Scientist: The target is a DUF6438 domain-containing protein from Cyclobacteriaceae: MKITFYIFFFLTLLSCNKREEENISQKLNGFWFNDDKILLFRDSVMMHPIYEAPGLFEFTINDGMLIVKNTQEYFENIYDTCFVKLEKENELTLVIDDVGYTFKKFESTPSMNFHRLYFEIEPCHGFCPVFQVEIFPDGTVNFNGIEYTEIEGPKEYNLNIEIINELNNLLEVVKIIDYPDDKFSNPPDSPRFNMVVEYPNEIKISIIDGLFEGKYENIVRYFYFFERQLIENSP

The starting minibinder is: MKKPKFIFYAYVDKEDLIEILEKEIEEMLEIIKEKLEENEKVDFEIEIGIKYDKEKGLAYLKLKLVVEEE

This is the structural model for those sequences.
């Protein structure tokens, strides 16, 4: 009887700890912003706002410590670590190299939804992925891997509605319609991207030779390894 | 209501600045022509921003067309 009582108590403690971790992860989900920096959490993956490696990466949180699994070949395959603290329901702090960054939750209201999204990365001097992707609101995706991509050549995918909603939120959090001019930067060696966003009612946004820095960095960070999202989130 | 209909951002080499600007202005003008044919009353706002750095040989273009229909 005493042994059974201790086992039940121990199992209860384990269940509570697991529930707390799941609740924190759910509270983190979505976009967060700090001036020009954008952070995304989606279940077990995230887009880091400052981290040198672009893309979405797996992460874990243990006792306020956020550990990012970086598997990109050009960045060492090490776990990057920072502290994360949810200050309020809509405010969090990341501590990276003893520097704190406070982010506000992006809370989207109903807004415009794209009718067509086109994105491509141009060839660079290094090993950047070169691809074209076209995305529709029904989840249809046309992908064309050209160079340094796992997916080679044209292929069709389907994304669930949650990823399509995430894309619309990305376009809003970066303020694509009214993206402010930044300081004129000097980026001749950076890779370039092209993007077209078409909204209902004949609204069209074109970006030609967008740079991997300044105001466009957040767009590129999201799309740089987009093929992984196609592989992982396709039925 | 005011609705953006055309938004264009580009970093361009100085040698291509005028050619690209002309091409994109032509696209805006086609939209304007269509809206003039569709509406008895319509207003347009056009924003053109050009930042140019001769030493770097680069320019930044921002073009925006807003249409206000009755």
């Amino acid at each position: 009887m005493k042994i059974t009582f201790y086992i039940f108590f121990f199992l209860t403690l384990l269940s509570c700890n697991k529930r707390e971790e799941e609740n924190i992860s759910q509270k983190l989900n979505g976009f967060w912003f700090n001036d020009d920096k954008i952070l995304l959490f989606r279940d077990s993956v995230m887009m880091h706002p400052i981290y040198e490696a672009p893309g979405l990466f797996e992460f874990t949180i243990n006792d306020g410590m956020l550990i990012v699994k970086n598997t990109q070949e050009y960045f060492e395959n090490i776990y990057d670590t920072c502290f994360v603290k949810l200050e309020k329901e809509n405010e969090l702090t990341l501590v990276i190299d003893d520097v704190g960054y406070t982010f506000k939750k992006f809370e989207s209201t109903p807004s415009m939804n794209f009718h067509r999204l086109y994105f491509e990365i141009e060839p660079c001097h290094g090993f950047c992925p070169v691809f074209q992707v076209e995305i529709f609101p029904d989840g249809t995706v046309n992908f064309n891997g050209i160079e340094y991509t796992e997916i080679e050549g044209p292929k069709e995918y389907n994304l669930n509605i949650e990823i399509i909603n995430e894309l619309n939120n990305l376009l809003e959090v970066v303020k694509i319609i009214d993206y402010p001019d930044d300081k004129f930067s000097n980026p001749p060696d950076s890779p370039r991207f092209n993007m077209v966003v078409e909204y209902p009612n004949e609204i069209k946004i074109s970006i030609i030779d967008g740079l991997f820095e300044g105001k466009y960095e957040n767009i590129v960070r999201y799309f740089y390894f987009f093929e992984r999202q196609l592989i992982e989130n396709s039925p | 209501m005011k609705k953006p209909k055309f938004i264009f951002y580009a970093y361009v080499d100085k040698e291509d600045l005028i050619e690209i600007l002309e091409k994109e202005i032509e696209e805006m003008l086609e939209i304007i022509k269509e809206k003039l044919e569709e509406n008895e009353k319509v207003d347009f706002e056009i924003e053109i921003g050009i930042k140019y750095d001769k030493e770097k040989g680069l320019a930044y273009l921002k073009l925006k067309l807003v249409v206000e229909e009755e």

Colleague: However plausible, all the structures and binding effects here are computed, not measured.

Scientist: The binder's Ile7 touches the target's Ile177 and Ile205, while its Tyr9 touches Tyr179 and Ile207 and hydrogen-bonds to target backbone. Is binding lost with phenylalanine in place of Ile7 and isoleucine in place of Tyr9?

Colleague: Yes, predicted binding declines, and no reliable pose emerges. Either mutation might disturb this first strand's pairing with the target. The start remains our template.

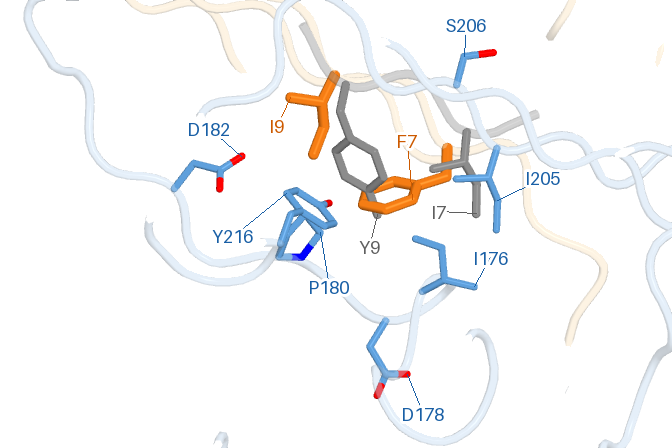
Phe7 and Ile9 near the target's Ile205 and Tyr216, with old side chains gray, new ones orange and target residues blue. The close-ups each come from a single predicted structure, whose polar contacts are dashed; only those that persist from model to model count as bonds in the text.

Scientist: Phe8 rests on the target's Ser206 and Ile208; Ala59 grazes Phe184. Where does a mutant with glutamate in place of Phe8 and threonine in place of Ala59 land?

Colleague: Below the template, with an uncertain predicted pose. A charge may suit greasy Ile208 poorly, but Thr59 could also be responsible.

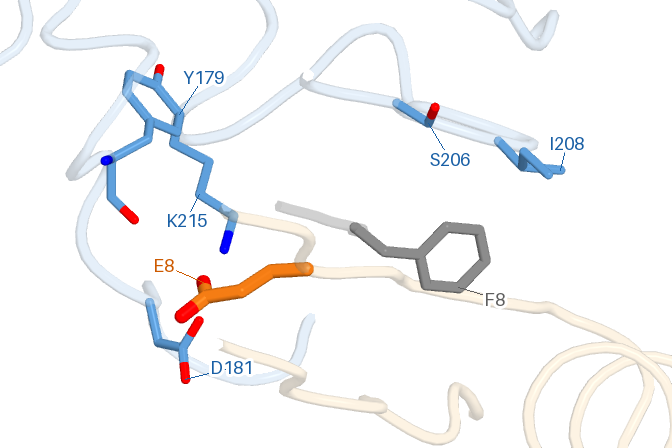
Glu8, laid onto the earlier pose, near the target's Ser206 and Ile208.

Scientist: Tyr9 meets the target's Tyr179 and Ile207, and third-strand Tyr60 lies against Phe184. With histidine in place of Tyr9 and serine in place of Tyr60, is binding tightened or loosened?

Colleague: Greatly tightened, by the look of the prediction; this becomes the template. His9 nestles against the target's Tyr179, Pro180 and Tyr216, hydrogen-bonding to Tyr216. Ser60 and the binder's Tyr11 both hydrogen-bond to Asp182. Smaller polar side chains may let that target loop settle closer, though neither mutation can be credited alone.

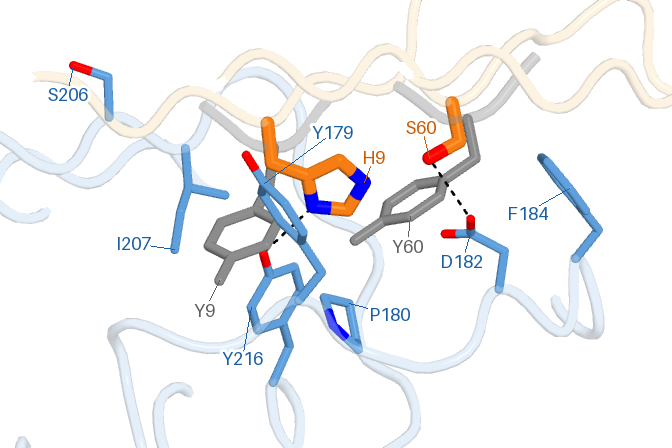
His9 and Ser60 with the target's Tyr179, Pro180, Asp182 and Tyr216.

Scientist: Phe8 now touches just the target's Ile208. Is leucine in place of Phe8 expected to enhance or reduce affinity?

Colleague: Expected to enhance it, so Leu8 joins the template. It keeps Ile208 and adds a backbone hydrogen bond to the target's Tyr179, while the binder's Ser60 gains contact with Phe184. A less bulky hydrophobic residue probably seats the strand better.

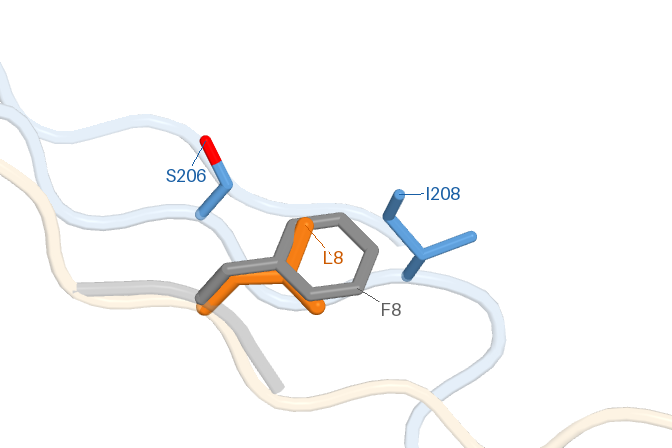
Leu8 beside the target's Ser206 and Ile208.

Scientist: Helical Glu27 forms a salt bridge with the target's Lys204, and third-strand Leu58 touches Phe184. Which way do phenylalanine in place of Glu27 and alanine in place of Leu58 push binding?

Colleague: Sharply downward in the prediction, with no dependable pose. Removing the charge pair, shrinking the hydrophobic contact, or both could explain it.

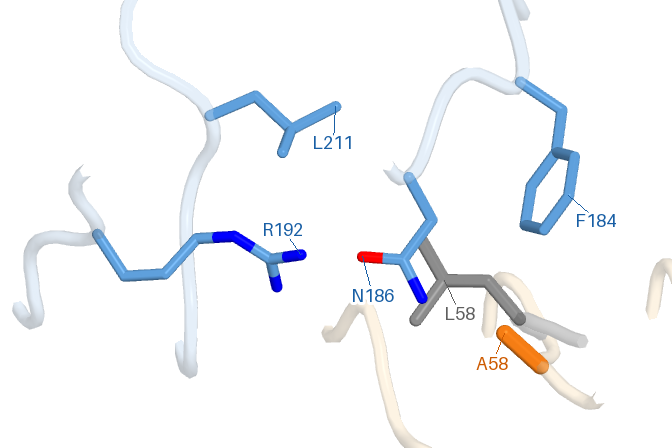
Ala58 with the target's Phe184 and Leu211.

Scientist: Leu8 contacts the target's Ile208 and Tyr179; loop residue Lys56 hydrogen-bonds to the backbone of Phe184 and Asn186. Do isoleucine in place of Leu8 and threonine in place of Lys56 give the target a stronger partner?

Colleague: No, a much weaker one, as modelled. Ile8 trades Ile208 for Ser206, and Thr56 only brushes the target loop. Threonine probably lacks lysine's reach, though isoleucine's different branching may matter too.

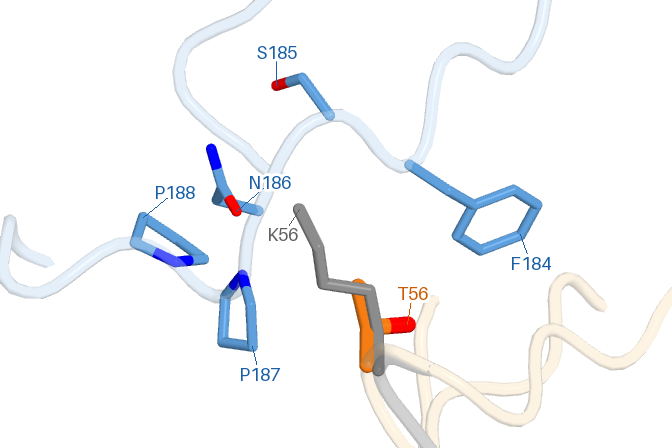
Thr56 near the target's Phe184 and Asn186.

Scientist: Leu8 sits on the target's Ile208. Third-strand Lys62 touches Tyr179, hydrogen-bonds to Pro180's backbone and pairs with Asp182. Is binding lost with phenylalanine in place of both?

Colleague: Yes, predicted binding falls steeply. Phe8 loses the backbone bond to Tyr179. Phe62 lies against the target's Asp178, Tyr179 and Pro180 but cannot make lysine's polar links. Position 8 already favors leucine, so Phe62's share is unclear.

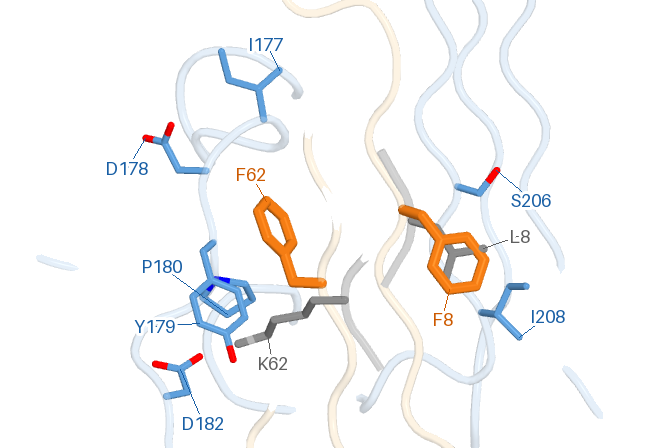
Phe8 and Phe62 with the target's Tyr179, Pro180, Asp182 and Ile208.

Scientist: In the template, His9 hydrogen-bonds to the target's Asp182 and Tyr216, and Lys62 also engages Asp182. Where do isoleucine in place of His9 and tyrosine in place of Lys62 land us?

Colleague: Far below the template, by prediction. Both still touch the target's Pro180, but their side-chain bonds vanish, as does binder Tyr11's bond to Asp182. Packing apparently cannot replace that polar network.

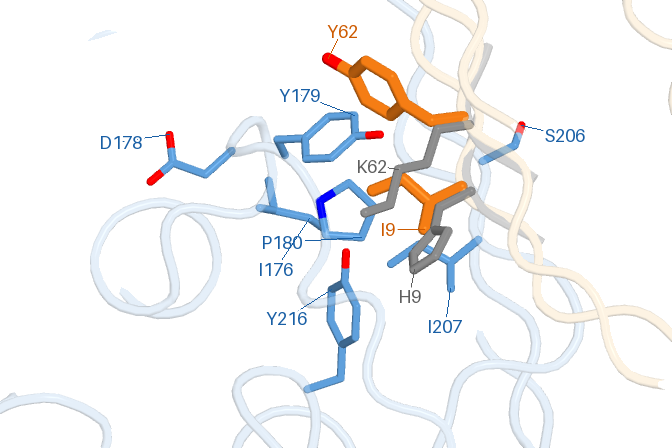
Ile9 and Tyr62 with the target's Tyr179, Pro180 and Tyr216.

Scientist: Tyr11 hydrogen-bonds to the target's Asp182 and touches Phe184, Asp209, Gly210 and Leu211. Leu63 makes a backbone bond to Tyr179. With phenylalanine in place of each, is binding tightened or loosened?

Colleague: Much loosened, the prediction suggests. Phe63 keeps its bond. Phe11 retains Phe184 and Leu211 and reaches the target's Tyr216 and Arg192, but loses Asp182. The missing hydroxyl is a likely cause, although Phe63 may contribute.

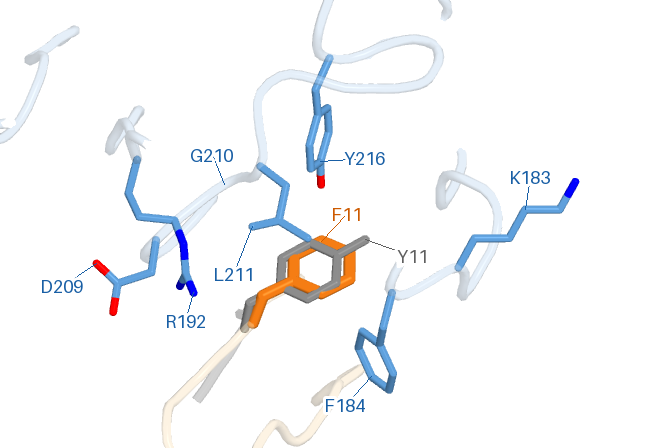
Phe11 among the target's Phe184, Arg192, Leu211 and Tyr216.

Scientist: Tyr11 and Ser60 both hydrogen-bond to the target's Asp182 and touch Phe184. Should isoleucine in place of Tyr11 and methionine in place of Ser60 enhance or reduce affinity?

Colleague: They're expected to reduce it greatly. Ile11 packs only against Leu211, and Met60 only against Phe184. The binder's His9 also releases Asp182, probably leaving that carboxylate short of partners.

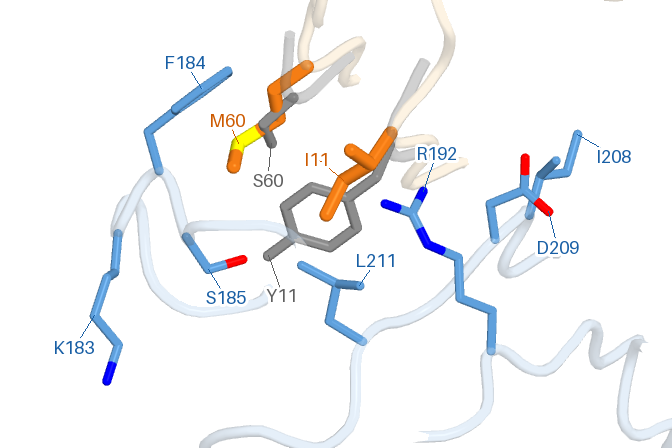
Ile11 and Met60 with the target's Phe184 and Leu211.

Scientist: Leu58 leans on the target's Phe184. In which direction does threonine in place of Leu58 push binding?

Colleague: Far downward, as computed. Thr58 leaves Phe184 and merely skims the target's Asn186. As the alanine mutant hints, covering that ring seems to need a sizeable hydrophobic side chain.

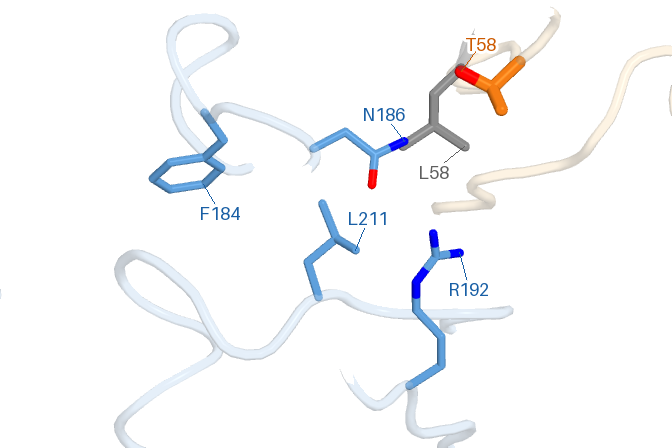
Thr58 near the target's Phe184 and Asn186.

Scientist: Tyr11 spans the target's Asp182, Phe184 and Leu211. Does leucine in place of Tyr11 make a stronger partner?

Colleague: No, a far weaker one is predicted. Leu11 keeps Phe184 and Leu211 and gains a backbone bond to the target's Arg192, but loses Asp182, Asp209 and Gly210. Hydrophobicity alone seems insufficient here.

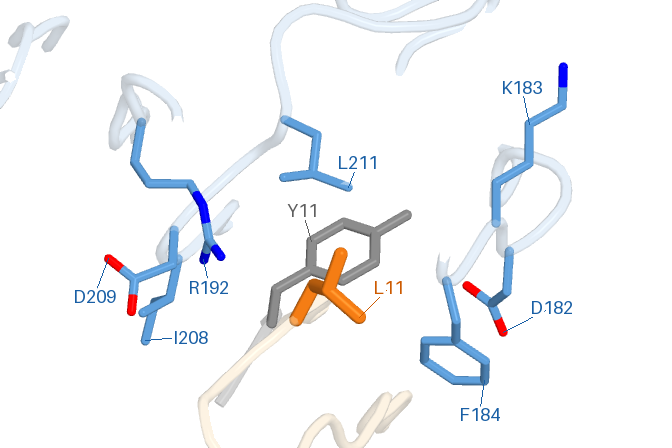
Leu11 with the target's Asp182, Phe184, Arg192 and Leu211.

Scientist: Tyr11 touches two acidic target residues, Asp182 and Asp209. Is binding lost with lysine in place of Tyr11?

Colleague: Yes, predicted binding drops heavily, and the pose is unreliable. Despite its complementary charge, flexible lysine presumably cannot replace a ring against the target's Phe184 and Leu211.

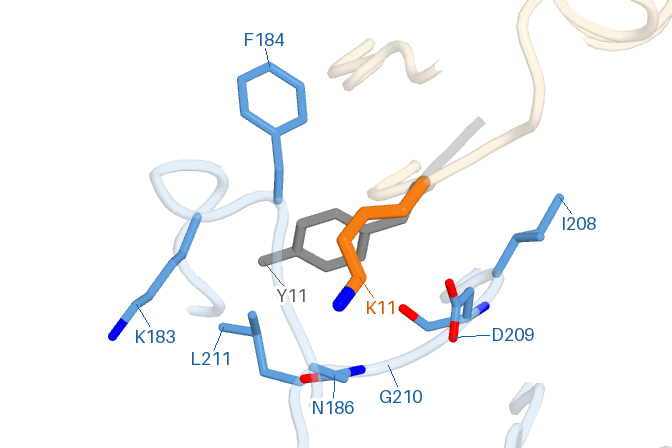
Lys11 with the target's Phe184, Asp209 and Leu211.

Scientist: Lys5 touches the target's Glu202 and hydrogen-bonds to Asn201's backbone; helical Lys35 forms a salt bridge with Glu202. Where does a mutant with alanine in place of Lys5 and glutamate in place of Lys35 land?

Colleague: Far below the template in the prediction. Ala5 retains only backbone pairing with the target's Lys204, and Glu35 puts negative charge beside Glu202. Lost contacts and repulsion may both contribute.

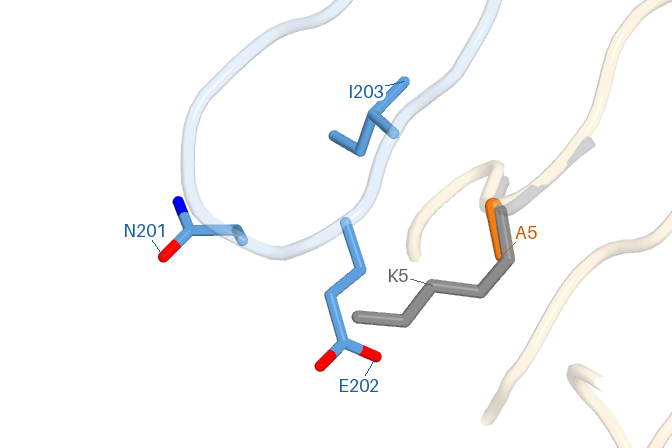
Ala5 beside the target's Asn201 and Glu202.

Scientist: Ala10 touches the target's Ile208, and Ser60 hydrogen-bonds to Asp182. With leucine in place of Ala10 and arginine in place of Ser60, is binding tightened or loosened?

Colleague: Greatly loosened, it appears, with no trustworthy predicted pose. Both add bulk, so crowding is plausible, but no contacts confirm it.

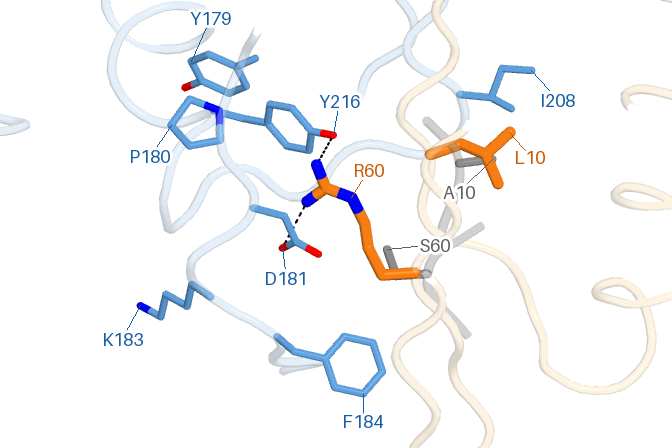
Leu10 and Arg60 with the target's Phe184 and Ile208.

Scientist: Ile7 packs against the target's Ile177, Tyr179 and Ile205. Is phenylalanine in place of Ile7, by itself, expected to enhance or reduce affinity?

Colleague: Expected to reduce it greatly. Phe7 keeps those neighbors and adds the target's Asp178, so local contacts don't explain the drop. The binder's Lys5 and Lys35 lose Glu202, perhaps because the ring shifts the binder.

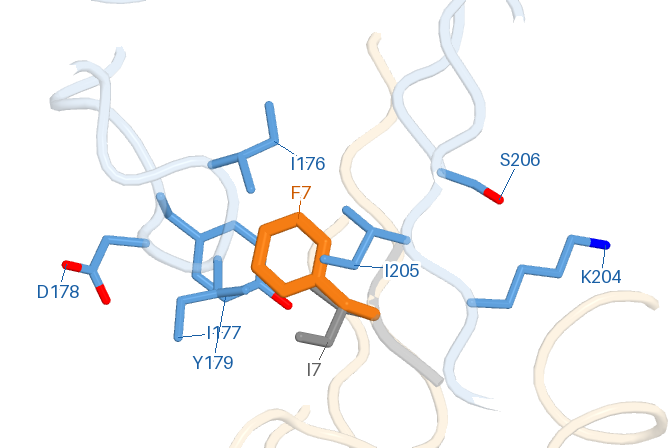
Phe7 among the target's Ile177, Asp178, Tyr179 and Ile205.

Scientist: Which design is best overall?

Colleague: The template carrying Leu8, His9 and Ser60, with a confident interface and predicted binding far above the start: MKKPKFILHAYVDKEDLIEILEKEIEEMLEIIKEKLEENEKVDFEIEIGIKYDKEKGLASLKLKLVVEEE

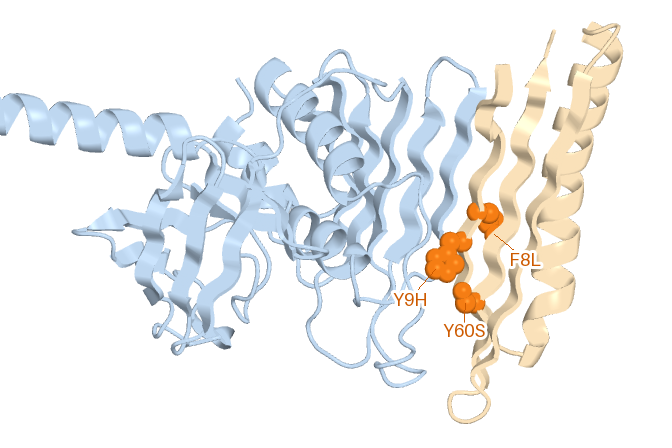
The final complex, target pale blue and binder pale orange, with side chains that differ from the start as orange spheres.

Scientist: What does this target want from a binder?

Colleague: The predictions favor a strand paired with the target's Lys204, Ser206 and Ile208, carrying isoleucine at binder position 7, leucine at 8 and tyrosine at 11. Binder His9, Tyr11, Ser60 and Lys62 supply polar partners for the target's Asp182, while Leu58 covers Phe184. Less certainly, since they change only in pairs, the binder benefits from small Ala10, Lys56 reaching the target loop, Lys5 and Lys35 by the target's Glu202, and Glu27 opposite Lys204.

The predictions disfavor phenylalanine at binder positions 7 and 8, replacing Tyr11, shrinking Leu58, trading Asp182's polar partners for hydrophobic bulk, and adding negative charge near the target's Glu202.